Scientist: Our target is the DUF4352 domain-containing protein from Gillisia, and we have a minibinder to improve.
Target sequence: MKSKEEANLVKAKKKAKNRKVELIVKAHELYALPPTEKNVDANTSLSDDEGYTSEFGESNSKYETVVFKNFIMNWDIEVENKKDKNYNVELVSITHNPKPSGNPNIFDVNPLKPKKYSNNKSIFGTVVHASPSPEDYTIHFQIFKNDKDPHTFHLDPKLKVNPE
Starting binder sequence: NLADLLEQIQAALEQMEEAAEAIAENGVDVGEVARMTPEQWRRQRRRNQRRFRRQRREQGEALLHTIDLFMFQQERLQRLLQQLQQ

Here is the predicted structure of the unmutated complex.
């Protein structure tokens, strides 16, 4: 019979293959700006649970997250300044952008949409195909001012899908 | 193809079992969770979030996240099983 410690190590190994990406938004600063790549890069930060980060001002298009086939990705969004009650953010969708010669769908559903129970703060997806090169994808999000008048933005990071 | 579909189903079942174990370790009835609709979970999730104290907030958020994963995989499993019927 395997020990409880061996079972816990197997669970820890499997959990490490799931990936959480956090998107942090300077919502007040970005809301009224044109939705250009420069303005979005300046006012967003990406990080994952492996510690890789795209800081405010860094290019989100160069940000890569390592993911594994048949494991969960989760994206969460939040405002940087939680005390500013006048601005809120929501995820709209995650879209895989296949290359002409690449896999047509790396997610089990494309686009991925937020679930009702997440209040549009979280998107979950499962990666179902591996790829030899990084895949482009788009995070679509909105900033609300006083729970109204959403302005839509996007960023285009990458993910590297490992087979196992 | 069928092999890929079966692999996805197996992965979903394994991940749901892991989530169910974590839910049970927190004293929550997994059967009750499995019977919730997404709207019922949304309402209960919101109530639980308001009740958490500062000191227990991280543990409470981790439990809510684990239930979110369970709900997601339950929905995904349903889609995969429907694909098998076609």
């Amino acid at each position: 019979m395997k020990s409880k410690e061996e079972a816990n190590l197997v669970k820890a190994k499997k959990k490490a293959k799931n990936r959480k990406v956090e998107l942090i938004v300077k919502a007040h600063e970005l809301y009224a700006l044109p939705p250009t790549e420069k303005n979005v890069d300046a006012n967003t930060s990406l990080s994952d649970d492996e510690g890789y980060t795209s800081e405010f001002g860094e290019s989100n298009s160069k940000y890569e997250t390592v993911v594994f086939k048949n494991f969960i990705m989760n994206w969460d969004i939040e405002v940087e300044n939680k005390k500013d009650k006048n601005y809120n953010v929501e995820l709209v969708s995650i879209t895989h952008n296949p290359k002409p010669s690449g896999n047509p769908n790396i997610f089990d559903v494309n686009p991925l949409k937020p679930k009702k129970y997440s209040n549009n703060k979280s998107i979950f997806g499962t990666v179902v195909h591996a790829s030899p090169s990084p895949e482009d994808y788009t995070i679509h999000f909105q900033i609300f001012k006083n729970d109204k008048d959403p302005h839509t933005f996007h960023l285009d990071p990458k993910l590297k899908v490992n087979p196992e | 193809n069928l092999a890929d579909l079966l692999e996805q189903i197996q992965a979903a079942l394994e991940q749901m079992e892991e989530a169910a174990e974590a839910i049970a370790e927190n004293g929550v009835d997994v059967g009750e969770v499995a019977r919730m609709t997404p709207e019922q979970w949304r309402r209960q999730r919101r109530r639980n979030q308001r009740r958490f104290r500062r000191q227990r907030r991280e543990q409470g958020e981790a439990l809510l996240h684990t239930i979110d994963l369970f709900m997601f995989q339950q929905e995904r499993l349903q889609r995969l099983l429907q694909q098998l019927q076609q």

Colleague: Every structure and every effect on binding discussed here is computed by a prediction model; none is measured in a laboratory.

Scientist: The first trial pairs E14R, in the binder's helix 1, with F72K, in helix 4. What happens?

Colleague: The predicted effect is negative, so the starting design stays. Neither version is placed on the target with any confidence, so there are no reliable contacts to explain the result.

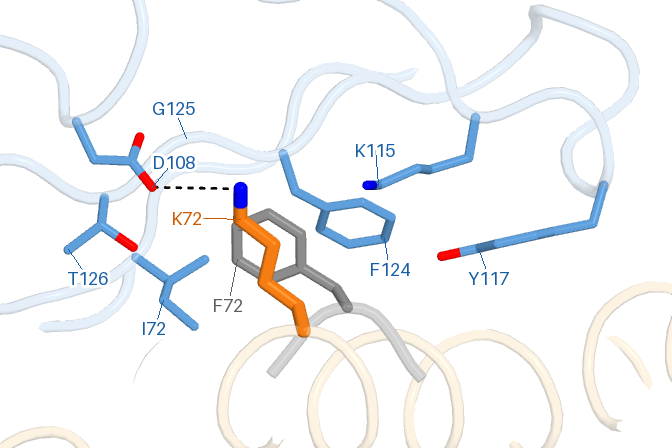
Close-up of F72K, with the old side chain in gray, the new one in orange and the target's Ile72, Asp108, Lys115, Tyr117, Phe124, Gly125 and Thr126 in blue. Throughout, dashed lines are the polar contacts of just the one model drawn; the discussion ignores those that don't recur across predictions.

Scientist: What if position 72 takes a different side chain, F72Y, on its own?

Colleague: It comes out ahead in the prediction and becomes the best design so far. The binder now has a confident placement. Tyr72 lies against the target's Ile72, Lys115, Phe124 and Gly125, and hydrogen-bonds to Asp108 and Thr126, including Thr126's backbone. Tyrosine probably suits this spot because it is aromatic yet carries a polar hydroxyl.

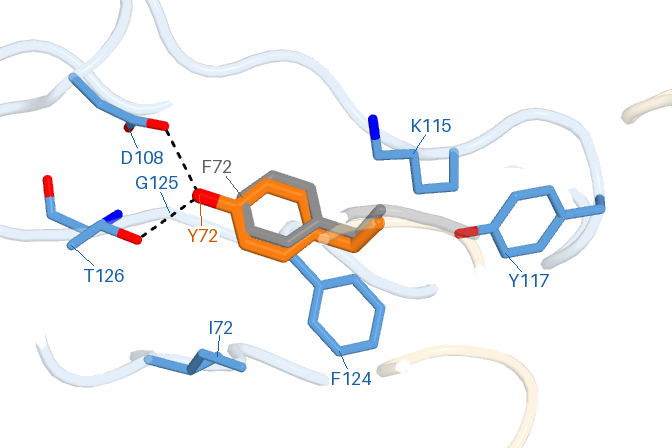
Close-up of F72Y beside the target's Ile72, Asp108, Lys115, Tyr117, Phe124, Gly125 and Thr126.

Scientist: Next come E18A in helix 1 and L69F in helix 4, together.

Colleague: Predicted binding is essentially unchanged, and neither mutation is kept. Glu18 has only a loose contact with the target's Lys14 and Lys15, which Ala18 gives up. Phe69 rests on the target's Ile72 and Phe124 just as Leu69 does, probably because both are hydrophobic. Elsewhere, the binder's Arg76 gains a hydrogen bond to Thr126, while Gln8 and Gln15 lose contacts.

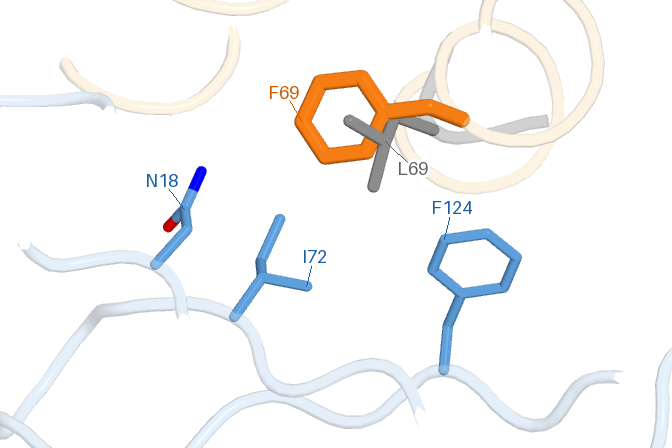
Close-up of L69F with the target's Asn18, Ile72 and Phe124.

Scientist: And R42A, in helix 3?

Colleague: Predicted binding is stronger, so Ala42 is carried forward. Arg42 touches the target's Tyr117 and hydrogen-bonds to Asn119; Ala42 keeps the first contact and loses the second. The contacts alone don't account for a gain, though a small side chain is evidently enough to meet Tyr117 in the model.

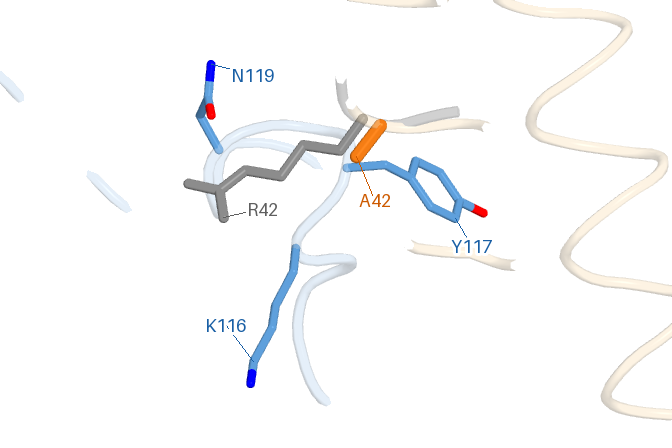
Close-up of R42A near the target's Lys116, Tyr117 and Asn119.

Scientist: Does N48L, also in helix 3, matter?

Colleague: Yes, it scores above the best design so far and replaces it. Yet neither Asn48 nor Leu48 has a steady contact with the target, so the interface offers no explanation.

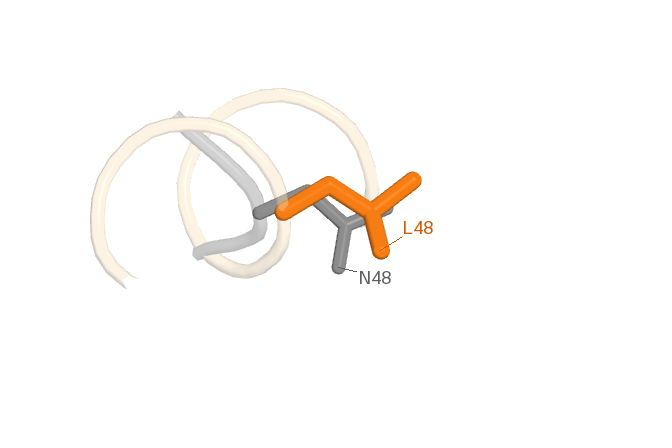
Close-up of N48L, where no target residue is close enough to be drawn.

Scientist: The next trial joins E32A in helix 2 to Q49R in helix 3.

Colleague: The pair is predicted to boost binding, and both mutations stay. Neither position touches the target before or after. The one contact gained is elsewhere, between the binder's Ala11 and the target's Asn70. That hardly explains the gain, and nothing here separates the two mutations.

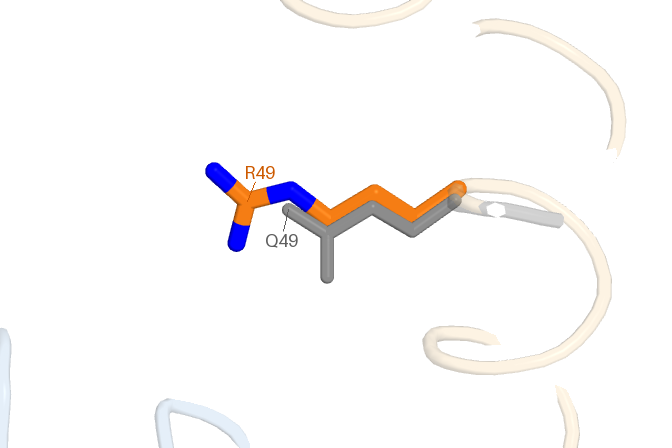
Close-up of Q49R, where no target residue is close enough to be drawn.

Scientist: Now E21A in helix 1, with L69R in helix 4.

Colleague: The two designs are level in the prediction, and the best design so far stands. Glu21 has a salt bridge with the target's Lys11, which Ala21 cannot form. Arg69 still lies against the target's Ile72 and Phe124, perhaps through the carbon-rich part of its long side chain.

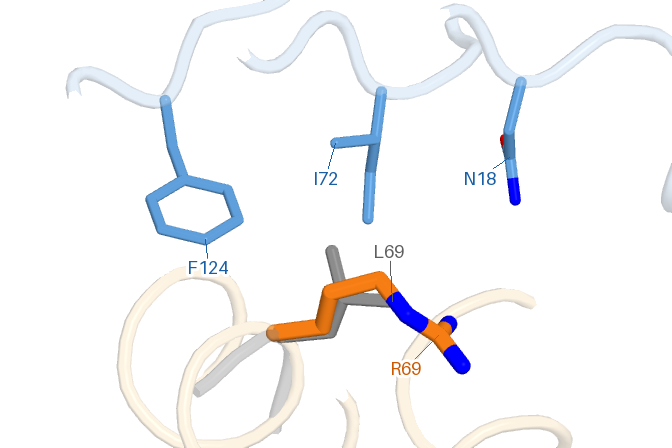
Close-up of L69R with the target's Asn18, Ile72 and Phe124.

Scientist: What about A11N, in helix 1?

Colleague: No real change is predicted, so Ala11 remains. Asn11 keeps the contact with the target's Asn70 and adds a hydrogen bond to its backbone. Meanwhile the binder's Glu7 loses a salt bridge with the target's Lys69 and sits near Glu164, which has the same charge. The gain and the loss may offset each other.

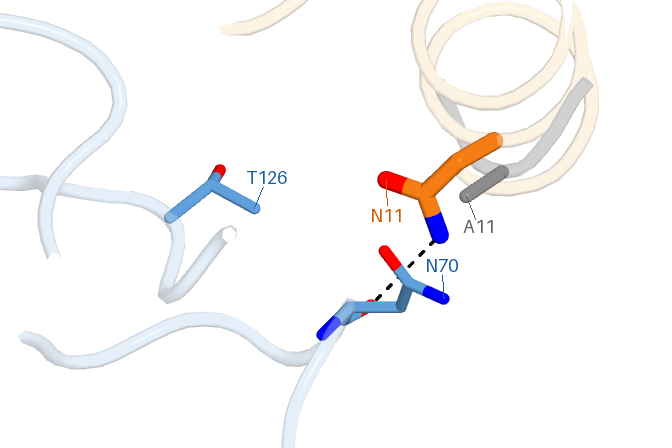
Close-up of A11N with the target's Asn70 and Thr126.

Scientist: D4N is near the start of helix 1. Does it help?

Colleague: It makes next to no difference to predicted binding and is not adopted. Asp4 has no steady contact, and Asn4 only grazes the target's Val128 and His129. The binder's Arg79 also loses its contact with Val109. A neutral side chain seems to find little to hold here.

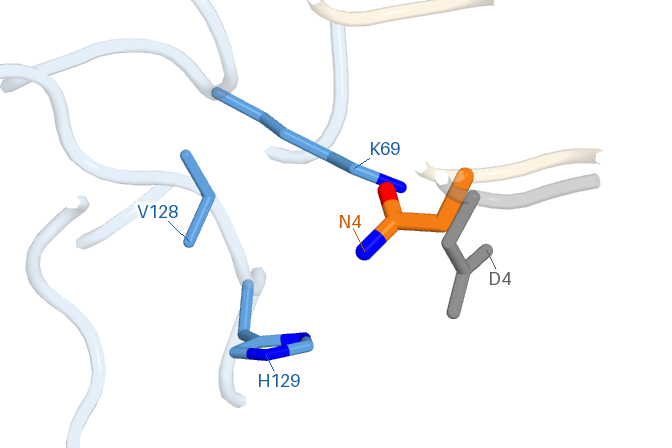
Close-up of D4N with the target's Lys69, Val128 and His129.

Scientist: Then R56N, in a loop, together with Q73L in helix 4.

Colleague: This trial comes out far ahead in the prediction, and both mutations are carried forward. The contacts don't show why. Position 56 touches nothing on the target either way, and Leu73 has a looser hold on the target's Ile72 than Gln73 has. Elsewhere, the binder's Arg45 reaches Ser118, while Glu7 loses its salt bridge with Lys69. The credit can't be divided between the two.

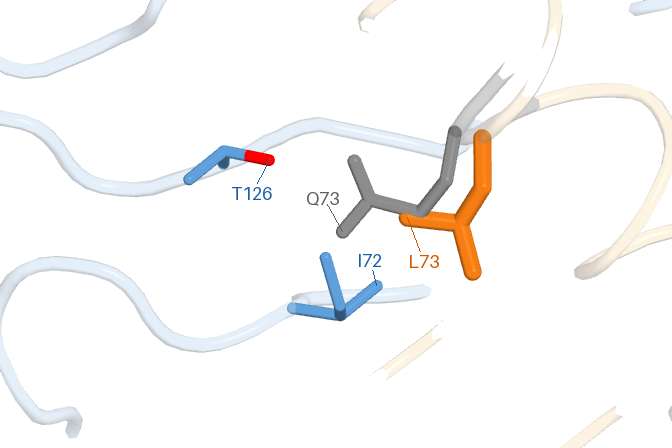
Close-up of Q73L with the target's Ile72 and Thr126.

Scientist: Back to position 72, with Y72F alone.

Colleague: It scores below the best design so far, which keeps Tyr72. Phe72 still rests on the target's Ile72, Lys115, Phe124 and Gly125, but every hydrogen bond to Asp108 and Thr126 is gone. The likely reason is that phenylalanine lacks the hydroxyl. Glu7's hydrogen bond to Asn70 disappears as well.

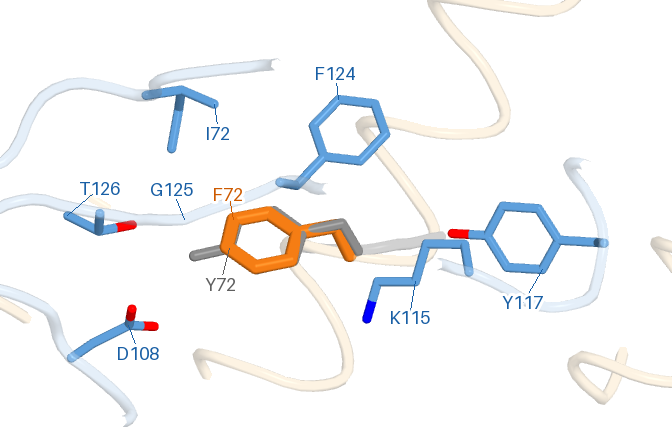
Close-up of Y72F, a single mutation, with the target's Ile72, Asp108, Lys115, Tyr117, Phe124, Gly125 and Thr126.

Scientist: And Y72I, paired with E14Q in helix 1?

Colleague: Predicted binding is far weaker, and the pair is rejected. Ile72 keeps only the contacts with the target's Lys115 and Phe124, without any hydrogen bond. Gln14, being neutral, replaces Glu14's salt bridge to the target's Lys14 with a faint contact. Both losses may contribute, and the trial doesn't separate them.

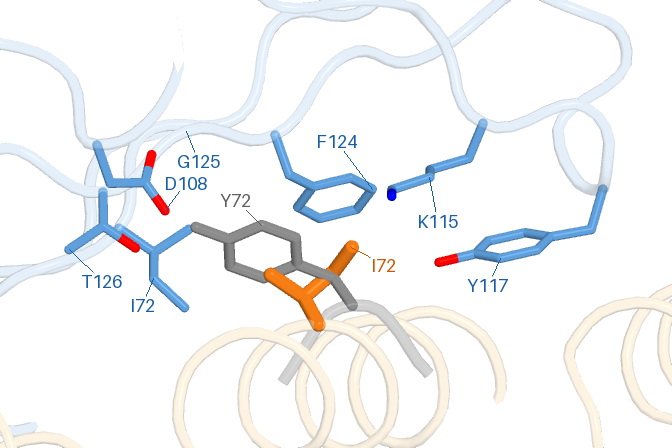
Close-up of Y72I with the target's Ile72, Asp108, Lys115, Tyr117, Phe124, Gly125 and Thr126.

Scientist: How does D68Y, in helix 4, fare?

Colleague: It is predicted to diminish binding, so Asp68 stays. Asp68 touches the target's Tyr117 and Phe124, and its own backbone hydrogen-bonds to Tyr117. Tyr68 keeps both neighbors, adds Ser118 and hydrogen-bonds to Tyr117's backbone through its side chain. But the binder's Ala42 and Arg45 lose their contacts with Tyr117, and Arg45 also loses Ser118. The bulkier side chain may crowd them out.

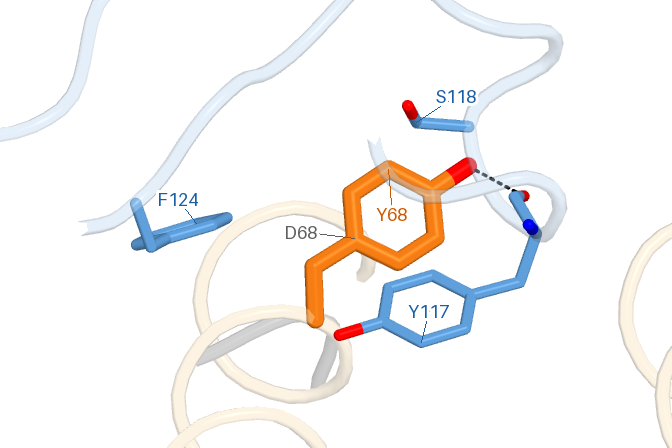
Close-up of D68Y with the target's Tyr117, Ser118 and Phe124.

Scientist: Next is H65N with Y72F, both in helix 4.

Colleague: The pair comes out behind in the prediction and is dropped. His65 rests on the target's Asn74 and Phe124, whereas the smaller Asn65 makes only slight contact with Lys20 and Phe124. Phe72 again lacks the hydrogen bonds to Asp108 and Thr126, which fits its result when tried alone. How much H65N adds is unclear.

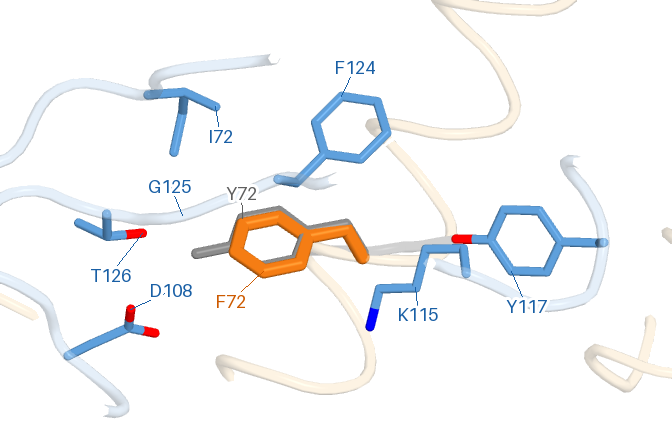
Close-up of Y72F, from the trial with H65N, beside the target's Ile72, Asp108, Lys115, Tyr117, Phe124, Gly125 and Thr126.

Scientist: What do R43Q in helix 3 and E75A in helix 4 do?

Colleague: Together they leave predicted binding about where it is, and the best design so far is retained. Position 43 has no steady contact either way. Ala75, with no charge, loses Glu75's salt bridge to the target's Lys115, so that bridge may add little to the prediction.

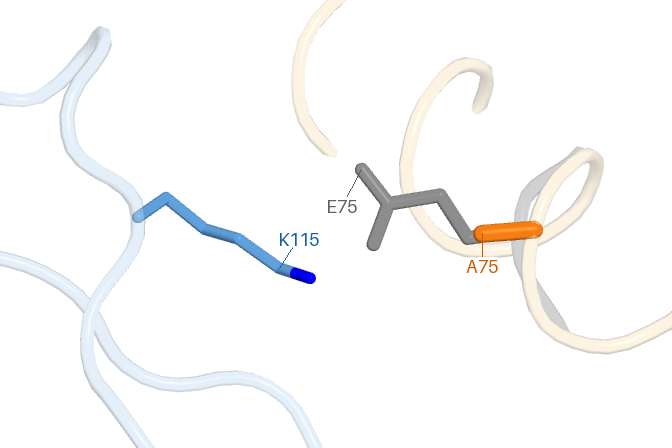
Close-up of E75A with the target's Lys115.

Scientist: Then E14S in helix 1, with P38N in helix 3?

Colleague: The predicted effect is close to nil, so neither is kept. Ser14 loses the salt bridge with the target's Lys14 and only brushes against it. Asn38 sits more firmly on the target's Tyr117 than Pro38, which may compensate.

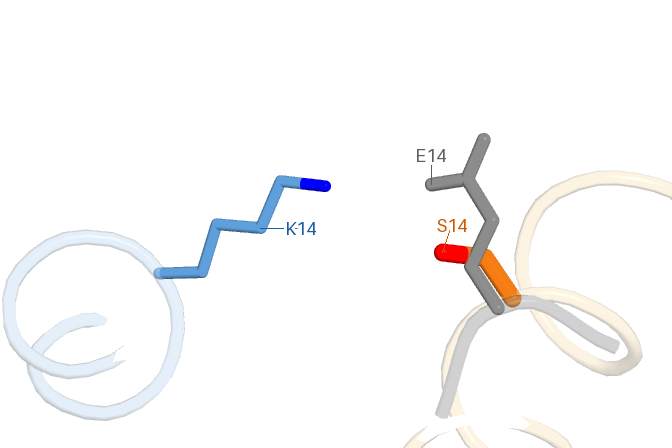
Close-up of E14S with the target's Lys14.

Scientist: A11N returns, now on the improved background. Is it any different?

Colleague: No, it again scores about level, and Ala11 stays. Asn11 makes a firmer contact with the target's Asn70 than Ala11 does, but no hydrogen bond this time. Extra contact at this spot seems to be worth little.

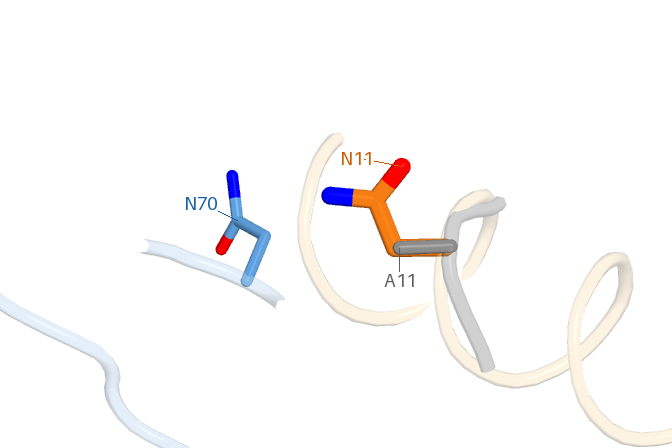
Close-up of A11N, on the later background, with the target's Asn70.

Scientist: And E18R in helix 1, with L73F in helix 4?

Colleague: The pair falls far behind in the prediction and is not kept. Arg18 lies against the target's Lys14, and Phe73 settles more firmly on Ile72, yet the binder's Gln15, Arg45 and Leu69 each lose a contact. A positive side chain beside Lys11, Lys14 and Lys15 is a plausible cause, but L73F can't be ruled out.

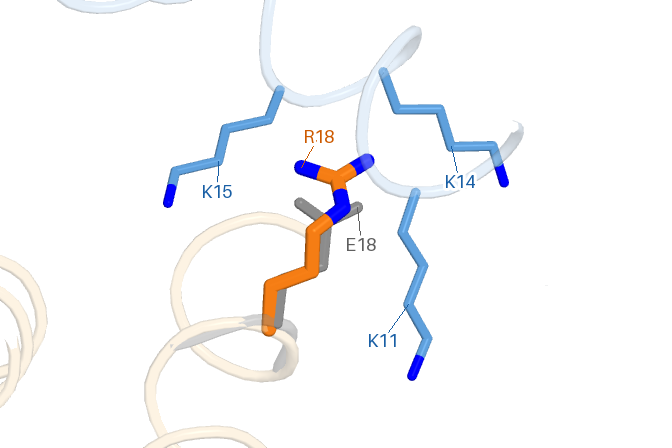
Close-up of E18R with the target's Lys11, Lys14 and Lys15.

Scientist: So which design is the best overall?

Colleague: The one carrying F72Y, R42A, N48L, E32A, Q49R, R56N and Q73L. It is predicted to bind far more strongly than the starting design, with a confident interface.
Final binder sequence: NLADLLEQIQAALEQMEEAAEAIAENGVDVGAVARMTPEQWARQRRRLRRRFRRQNREQGEALLHTIDLFMYLQERLQRLLQQLQQ

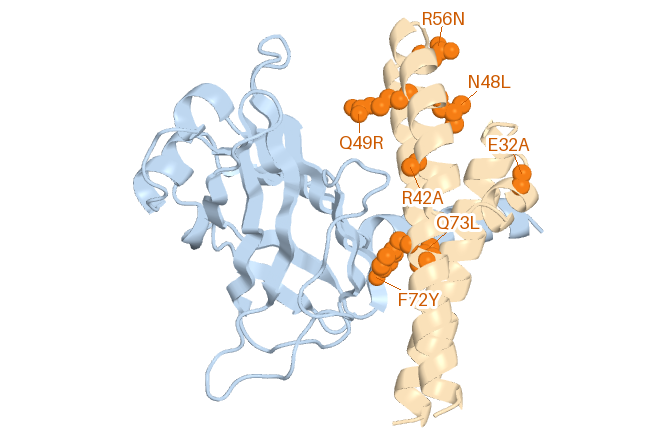
The whole final complex, with the target in pale blue, the binder in pale orange and the side chains that differ from the start as orange spheres.

Scientist: What does this target want from a binder?

Colleague: Above all, the predictions favor a tyrosine at position 72, aromatic and able to hydrogen-bond to the target's Asp108 and Thr126. Phenylalanine alone scores lower, and lysine and isoleucine both appear in losing pairs. Around it, helix 4 carries much of the interface. Asp68 is favored over tyrosine beside Tyr117. Position 69 rests on Ile72 and Phe124 and seems tolerant, since leucine, phenylalanine and arginine score alike, though the last two are tried only in pairs. Arg76 and Arg79 form salt bridges with Asp108, but neither is tested by mutation.

On helix 3, Trp41, Ala42 and Arg45 gather around the target's Tyr117, and a small side chain at 42 is favored over arginine. Helix 1 faces the target's lysines, so negative side chains suit it: Glu14 pairs with Lys14 and Glu21 with Lys11. These bridges look helpful rather than essential, because pairs that remove either one can still score level. Adding positive charge there is best avoided, as E14R and E18R both sit in losing pairs, though neither is tested alone.

Finally, some predicted gains, such as N48L, come from positions that never touch the target, so contacts aren't the whole story.